The target is a bacterial GntR family transcriptional regulator, or possibly one domain of it.

Target sequence: MLIIVDPHSGVPVYRQLMDQIKFHITTGLLKPGDELPSTRTLSSELGVNPMTISKAYSFLEREDVVERRPGRPLVVKSLPGETIKDKKMDQLKESLSSTVTMVKQLGIEYEEALKTFRELLEDKSDATAHYKEDDK

Starting nanobody, numbered sequentially along the chain: QVQLVESGGGLVQSGDSLRLSCTASGRTFGLDFMGWYRQAPGKRRELVADITRSGSTDYADSVKGRFTISRDNTKDTVYLQMNSLKPEDTAVYYCNAADPRVLGEYWGKGTQVTVSS

Folding the sequences together gives this model.
Amino acid sequence: MLIIVDPHSGVPVYRQLMDQIKFHITTGLLKPGDELPSTRTLSSELGVNPMTISKAYSFLEREDVVERRPGRPLVVKSLPGETIKDKKMDQLKESLSSTVTMVKQLGIEYEEALKTFRELLEDKSDATAHYKEDDK
Amino acid sequence: QVQLVESGGGLVQSGDSLRLSCTASGRTFGLDFMGWYRQAPGKRRELVADITRSGSTDYADSVKGRFTISRDNTKDTVYLQMNSLKPEDTAVYYCNAADPRVLGEYWGKGTQVTVSS
Repeated sequence: MLIIVDPHSGVPVYRQLMDQIKFHITTGLLKPGDELPSTRTLSSELGVNPMTISKAYSFLEREDVVERRPGRPLVVKSLPGETIKDKKMDQLKESLSSTVTMVKQLGIEYEEALKTFRELLEDKSDATAHYKEDDK
Repeated sequence: QVQLVESGGGLVQSGDSLRLSCTASGRTFGLDFMGWYRQAPGKRRELVADITRSGSTDYADSVKGRFTISRDNTKDTVYLQMNSLKPEDTAVYYCNAADPRVLGEYWGKGTQVTVSS
């Protein structure tokens, strides 16, 4: 599982961890029924104290995106389709919010911005590599 | 609702010691994590030390061996013993507490620590 932390970003490391894990869940890289690594395994992989990972895992459990099982690793929950869609849209809106700010600061015209976004979504070039190309 | 109040900051000389305290009040049941962050002038906020209710600890590499975090669960108070202080430790030190059961994360107003050479 690819997770990149920056202890000097100003954002607590546990917040960075939980945000990236939620992103993997909503993109489908972590699927319902998948187990999260143990705190010690992830600690070793990331060079992060197990306590920090346990903190992130506790918040994820409370947000109901993973579930704790006695004596077993946390598991990604199967969520209702409405709930998954809402989480995906929230993530999209969060990402677009900063882009909208940049568009306004650069003075890009409304219709030009929309056209550019549509072209990127239709991606016949390498503009936004790695998103899943899915049929219509 | 939880309020965190820090005390013990001040101006000291290099090599001196200080002890910070932070007391939580309000709905303090479930504060599994308490700790300290700091923000030096011109820098981003960073973790200094964190401690669980059971006593497990984490320290930034820059303070290991010099700083000790401890906690008194009967008083809902976390302490930071800062020994062998250096000018690089100059920062505003913020108390932090977390209660994941209610998605609670709380911050104090901060206390200034200034270490002169």

All structures and binding outcomes here are computational predictions, and none has been measured.

## Mutant 1: R101Y/L103F

Problem: How does the starting nanobody respond to two aromatic residues in CDR3, R101Y/L103F?

Solution: The pair is computed to be strongly unfavorable, and the starting design remains the incumbent. The binder's Arg101 hydrogen-bonds through its backbone to the target's Arg62, while Leu103 rests against the target's helical residues Phe59, Arg62 and Glu63. The mutant cannot be placed reliably on the target. Rigid rings may fit this surface poorly, but either change could be responsible.

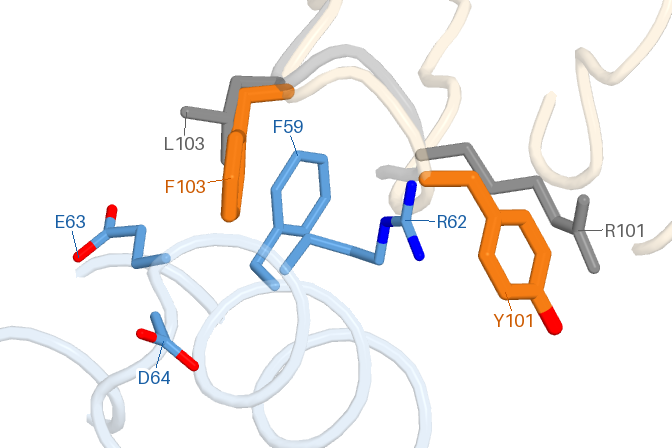
R101Y/L103F near the target's Phe59, Arg62, Glu63 and Asp64, with old side chains in gray, new ones in orange and target residues in blue. Here and below, any dashes link polar atoms that lie close in one sampled model; the description keeps to bonds found in a majority of the models.

## Mutant 2: S56V/P100V

Problem: What comes of placing valine in both CDR2 and CDR3, with S56V/P100V?

Solution: This combination is computed to be favorable and becomes the incumbent. The binder's Ser56 only grazes the target's Met51, whereas Val56 packs against it. Val100 keeps proline's contacts with the target's Ser58 and Phe59 and also reaches Arg62. Elsewhere, the binder's framework Arg45 gains a backbone-to-backbone hydrogen bond with the target's Gly10. Fuller nonpolar packing plausibly helps, though neither valine can be credited alone.

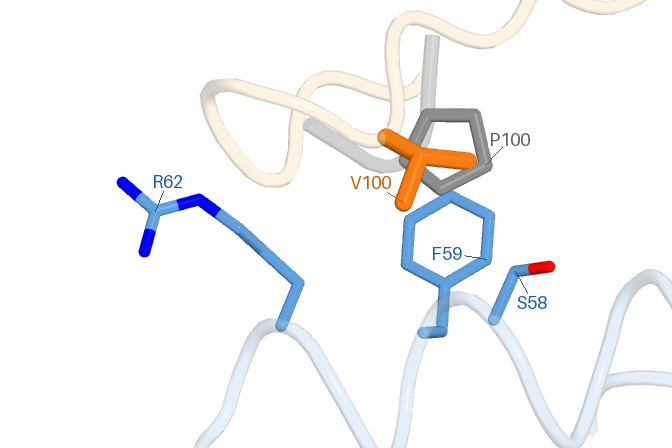
P100V beside the target's Ser58, Phe59 and Arg62.

## Mutant 3: D50I/L103D

Problem: What happens when D50I/L103D removes an acid from CDR2 and adds one to CDR3?

Solution: The result is computed to be highly unfavorable, so the incumbent stays. The binder's Asp50 touches the target's Met51 and forms a salt bridge with Lys55, which isoleucine cannot do. Aspartate at 103 brings a negative charge to a position bordering the target's Phe59 and Glu63. No dependable binding mode emerges, and both changes are plausible causes.

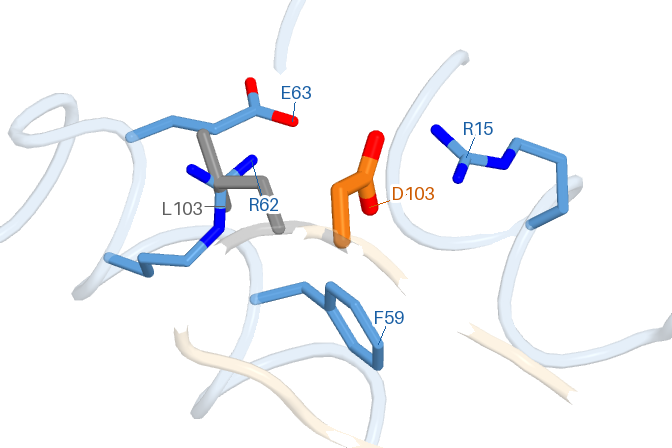
L103D with the target's Arg15, Phe59, Arg62 and Glu63.

## Mutant 4: T52A/L103M

Problem: How does the incumbent fare with T52A in CDR2 and L103M in CDR3?

Solution: The pair is computed to be roughly neutral and is not carried forward. Shortening the binder's Thr52 to alanine leaves only a faint contact with the target's Met51. Met103 meets the same target residues as leucine: Phe59, Arg62 and Glu63. A flexible nonpolar chain appears to be an acceptable substitute there, although small opposing effects of the two changes could be cancelling.

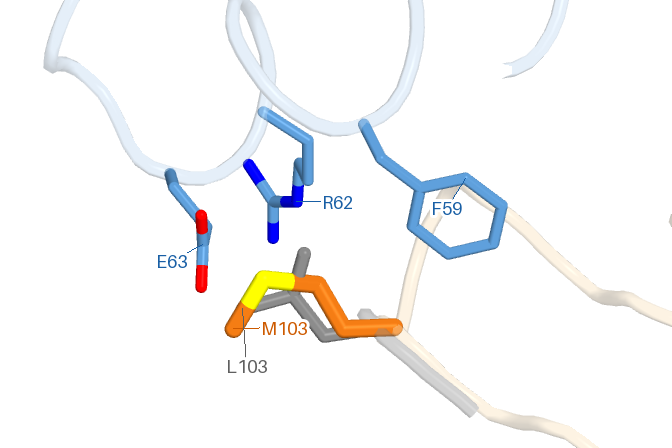
L103M against the target's Phe59, Arg62 and Glu63.

## Mutant 5: F33Y

Problem: What does a single added hydroxyl in CDR1, F33Y, do?

Solution: The change is computed to be unfavorable, and the incumbent keeps its place. The binder's Phe33 lies against the target's Met51 and Lys55. The mutant is modelled in a different pose, with Tyr33 against the target's Arg15 and Asp19. Because the whole binder moves, the result says little about how well tyrosine would fit the original site.

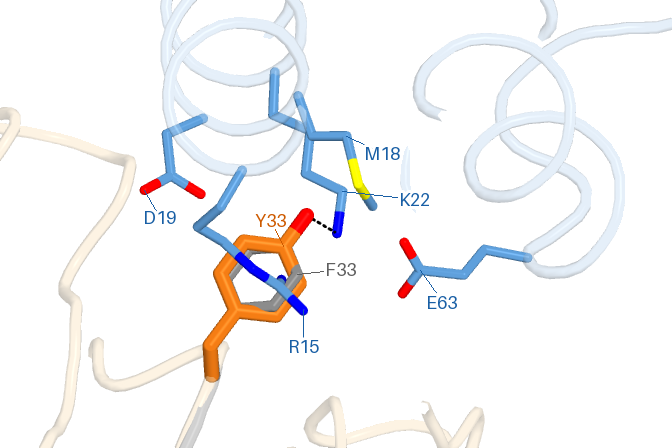
F33Y with the target's Arg15, Met18, Asp19, Lys22 and Glu63, the old binder overlaid on the mutant's pose.

## Mutant 6: T57R/G104A

Problem: What is the effect of enlarging one residue each in CDR2 and CDR3, with T57R/G104A?

Solution: These changes are computed to be markedly unfavorable and are dropped. In the incumbent, the binder's Thr57 only brushes the target's Asn49 and Met51, and Gly104 scarcely reaches Phe59. Such light contacts do not explain why the mutant has no reliable pose. Arginine may be too bulky, or the loop may need the backbone freedom of glycine.

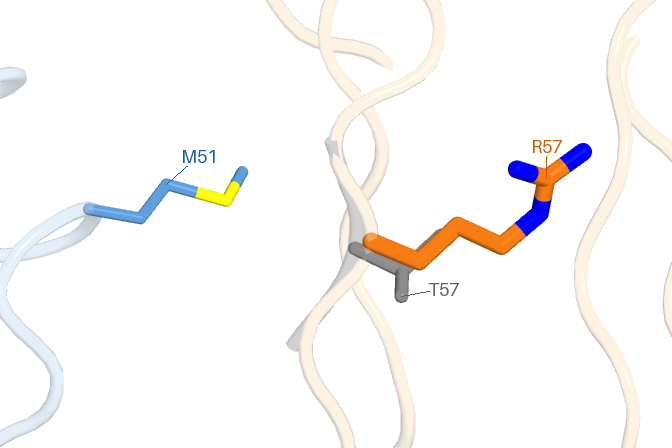
T57R near the target's Met51, with the mutant overlaid on the incumbent's pose.

## Mutant 7: F33W/A98E

Problem: How does the interface respond to F33W in CDR1 together with A98E in CDR3?

Solution: The mutant is computed to be strongly unfavorable, leaving the incumbent in place. The binder's Phe33 covers the target's Met51 and Lys55, and the small Ala98 sits against Phe59. With both enlarged, the prediction finds no convincing complex. Tryptophan could crowd the helix, and glutamate could be costly to bury beside an aromatic ring.

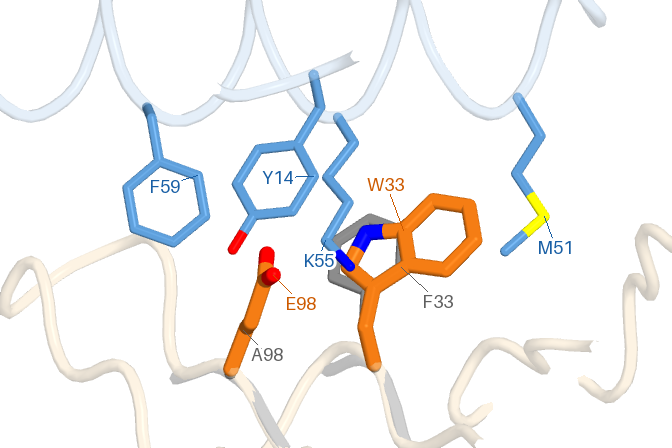
F33W/A98E overlaid on the incumbent's pose, with the target's Tyr14, Met51, Lys55 and Phe59.

## Mutant 8: V56I/E105I

Problem: What follows from putting isoleucine in both CDR2 and CDR3, with V56I/E105I?

Solution: The outcome is computed to be very unfavorable, and neither change is kept. The binder's Val56 contacts the target's Met51, while Glu105 hydrogen-bonds to the target's Tyr14 and forms a salt bridge with Arg15. The mutant's position on the target is uncertain. Isoleucine can make neither of glutamate's polar interactions, so E105I is the likelier cause, though it is not tested alone.

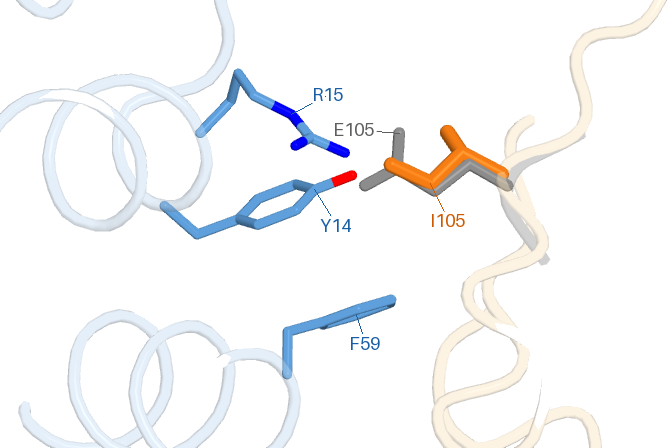
E105I overlaid on the incumbent's pose, with the target's Tyr14, Arg15 and Phe59.

## Mutant 9: N96G/G104D

Problem: What if CDR3 gains one glycine and loses another, through N96G/G104D?

Solution: This exchange is computed to be highly unfavorable, and the incumbent stands. The binder's Asn96 and Gly104 make only marginal contact with the target's Lys55 and Phe59, respectively, so lost contacts hardly account for the absence of a trustworthy pose. Altered loop shape is one possibility. As in mutant 6, Gly104 is replaced alongside a second change, so its role remains tentative.

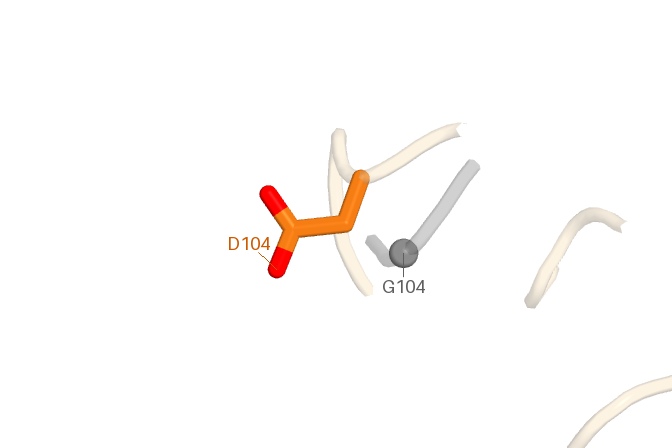
G104D overlaid on the incumbent's pose, with no target residue near enough to draw.

## Mutant 10: V100A

Problem: What does trimming one CDR3 side chain, V100A, do?

Solution: This single change is computed to be strongly unfavorable and is discarded. The binder's Val100 spans the target's Ser58, Phe59 and Arg62, and with alanine the binder has no well-defined placement. Proline and valine both support a complex, which suggests that this patch of helix needs more nonpolar bulk than one methyl group supplies.

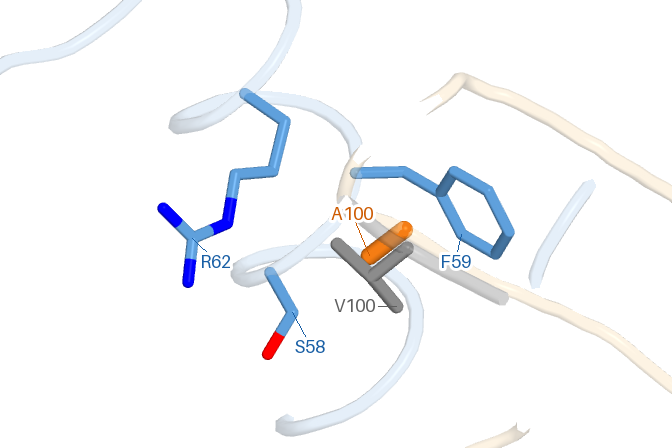
V100A beside the target's Ser58, Phe59 and Arg62.

## Mutant 11: D50Q/D58F

Problem: How does replacing two CDR2 aspartates, D50Q/D58F, affect the design?

Solution: The double change is computed to be markedly unfavorable, so the incumbent is retained. The binder's Asp50 pairs with the target's Lys55, and Asp58 hydrogen-bonds to the target's Asn49 and Thr52. Glutamine lacks the charge for the first interaction, and phenylalanine lacks the polar atoms for the second. Either loss could explain why no credible pose is found.

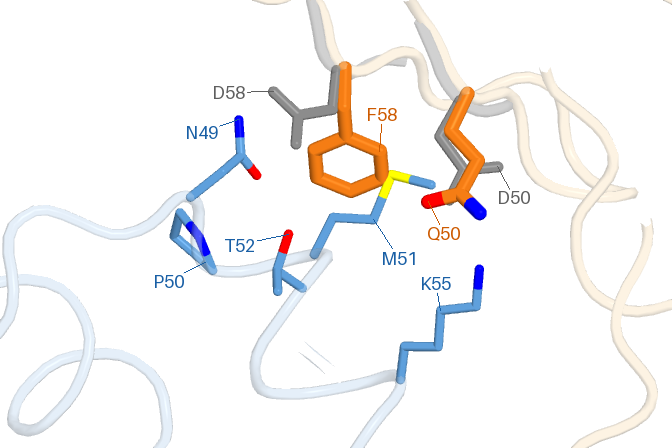
D50Q/D58F overlaid on the incumbent's pose, with the target's Asn49, Pro50, Met51, Thr52 and Lys55.

## Mutant 12: F33Y/D99E

Problem: What happens when F33Y in CDR1 is combined with D99E in CDR3?

Solution: Together they are computed to be favorable, and this mutant becomes the incumbent. The binder's Tyr33 now lies against the target's Met51 and Lys55, as phenylalanine did. Neither Asp99 nor Glu99 makes a consistent target contact, so the contacts do not explain the gain. D99E is the only difference from mutant 5 and may act indirectly through the CDR3 loop, but its effect without F33Y is unknown.

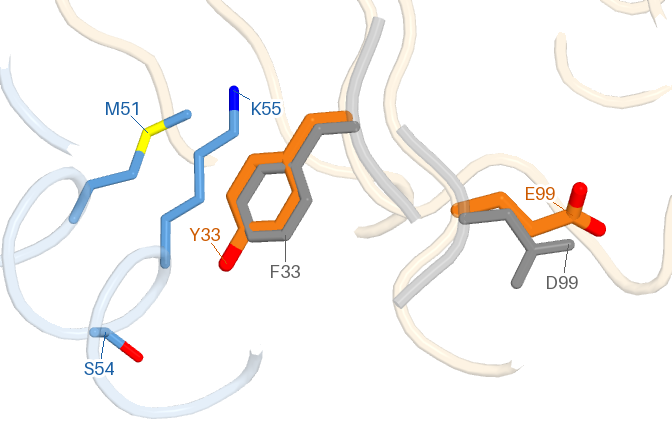
F33Y/D99E with the target's Met51, Ser54 and Lys55.

## Mutant 13: D58Y/V100E

Problem: How does the incumbent respond to D58Y in CDR2 and V100E in CDR3?

Solution: The pair is computed to be very unfavorable and is set aside. The binder's Asp58 hydrogen-bonds to the target's Asn49 and Thr52, and Val100 fits against Ser58, Phe59 and Arg62. The mutant cannot be docked with confidence. A large ring may disrupt the compact polar site, while glutamate puts a charge where nonpolar packing seems to matter, even with the target's Arg62 nearby.

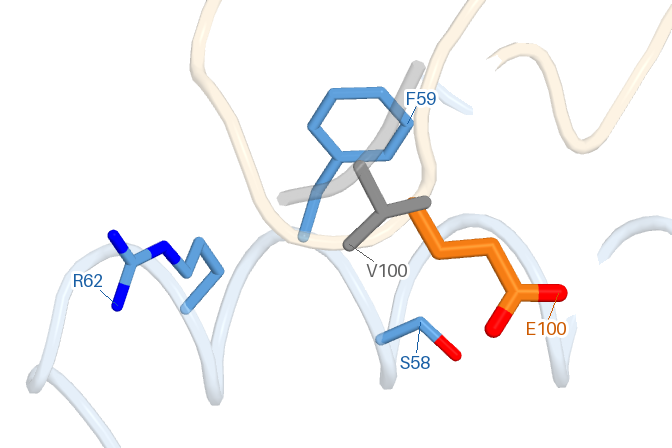
V100E overlaid on the incumbent's pose, with the target's Ser58, Phe59 and Arg62.

## Mutant 14: D50E

Problem: What does lengthening a CDR2 acid by one carbon, D50E, do?

Solution: The change is computed to be favorable, giving a new incumbent. Like aspartate, the binder's Glu50 touches the target's Met51 and forms a salt bridge with Lys55. The partners are the same, so the benefit may come from the longer chain reaching lysine with better geometry. This fits the poor results of both mutants with an uncharged residue here, though each carried a second change.

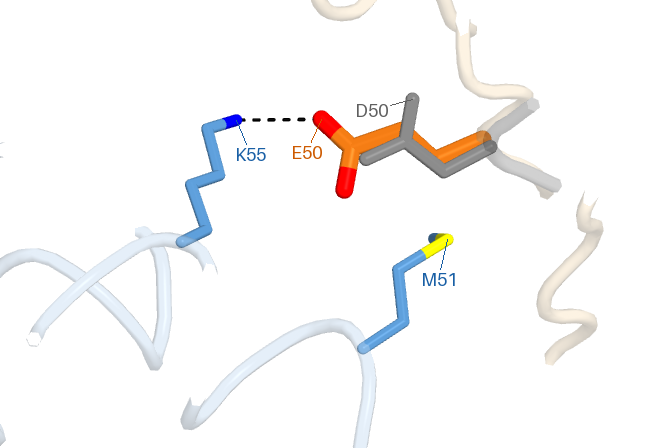
D50E with the target's Met51 and Lys55.

## Mutant 15: R101Q/L103D

Problem: What is the effect of making CDR3 more negative with R101Q/L103D?

Solution: The mutant is computed to be strongly unfavorable, and the incumbent holds. The binder's Gln101 preserves the backbone hydrogen bond to the target's Arg62. Leu103 contacts the target's Arg62 and Glu63, whereas Asp103 loses Arg62 and sits close to the like-charged Glu63. Repulsion is a likely cause, consistent with mutant 3, although removing Arg101's positive charge may contribute.

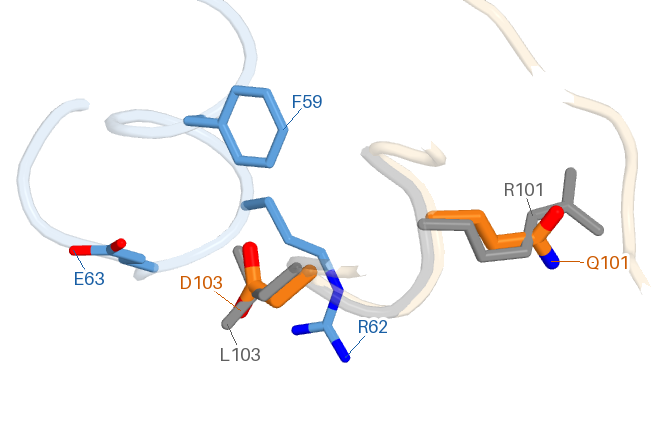
R101Q/L103D beside the target's Phe59, Arg62 and Glu63.

## The final design

The best design is mutant 14, which carries F33Y/D50E/S56V/D99E/P100V. It is computed to be far more favorable than the starting nanobody, with a confidently predicted interface.

Final sequence: QVQLVESGGGLVQSGDSLRLSCTASGRTFGLDYMGWYRQAPGKRRELVAEITRSGVTDYADSVKGRFTISRDNTKDTVYLQMNSLKPEDTAVYYCNAAEVRVLGEYWGKGTQVTVSS

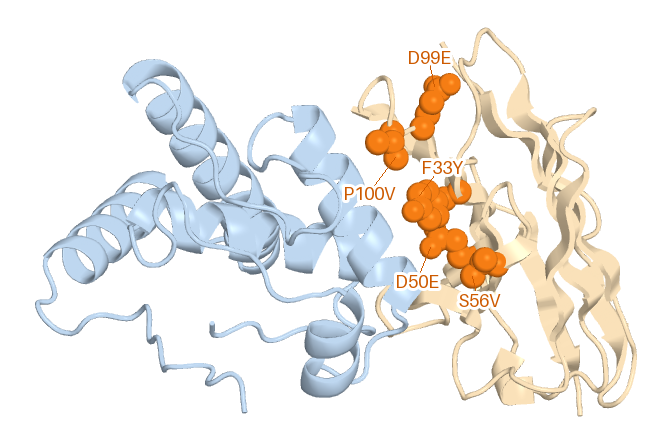
The final complex, with the target in pale blue, the binder in pale orange and side chains that differ from the start as orange spheres.

## What this target wants

Along the target's helix from Met51 to Glu63, the predictions favor modestly sized nonpolar side chains. The binder's Val100 covers the target's Ser58, Phe59 and Arg62, Ala98 meets Phe59, and Val56 and Thr52 meet Met51. Leucine or methionine suits binder position 103, next to Arg101 and its backbone hydrogen bond to the target's Arg62. At binder position 33, phenylalanine fits against the target's Lys55, and tyrosine is favored when accompanied by Glu99.

The predictions also favor acids at specific polar sites. Binder position 50 pairs with the target's Lys55, preferably as glutamate, while Asp58 hydrogen-bonds to the target's Asn49 and Glu105 to Tyr14. The framework, never varied here, completes the interface: Tyr37 and Trp107 contact the target's Pro12, and Arg44, Arg45 and Glu46 engage the target's loop from His8 to Gly10.

The clearest change to avoid is shrinking the binder's Val100 to alanine. With less certainty, because the evidence comes from paired changes, the predictions disfavor acids at binder positions 98, 100 and 103, loss of the acids at 50, 58 and 105, tryptophan at 33, and replacement of Gly104.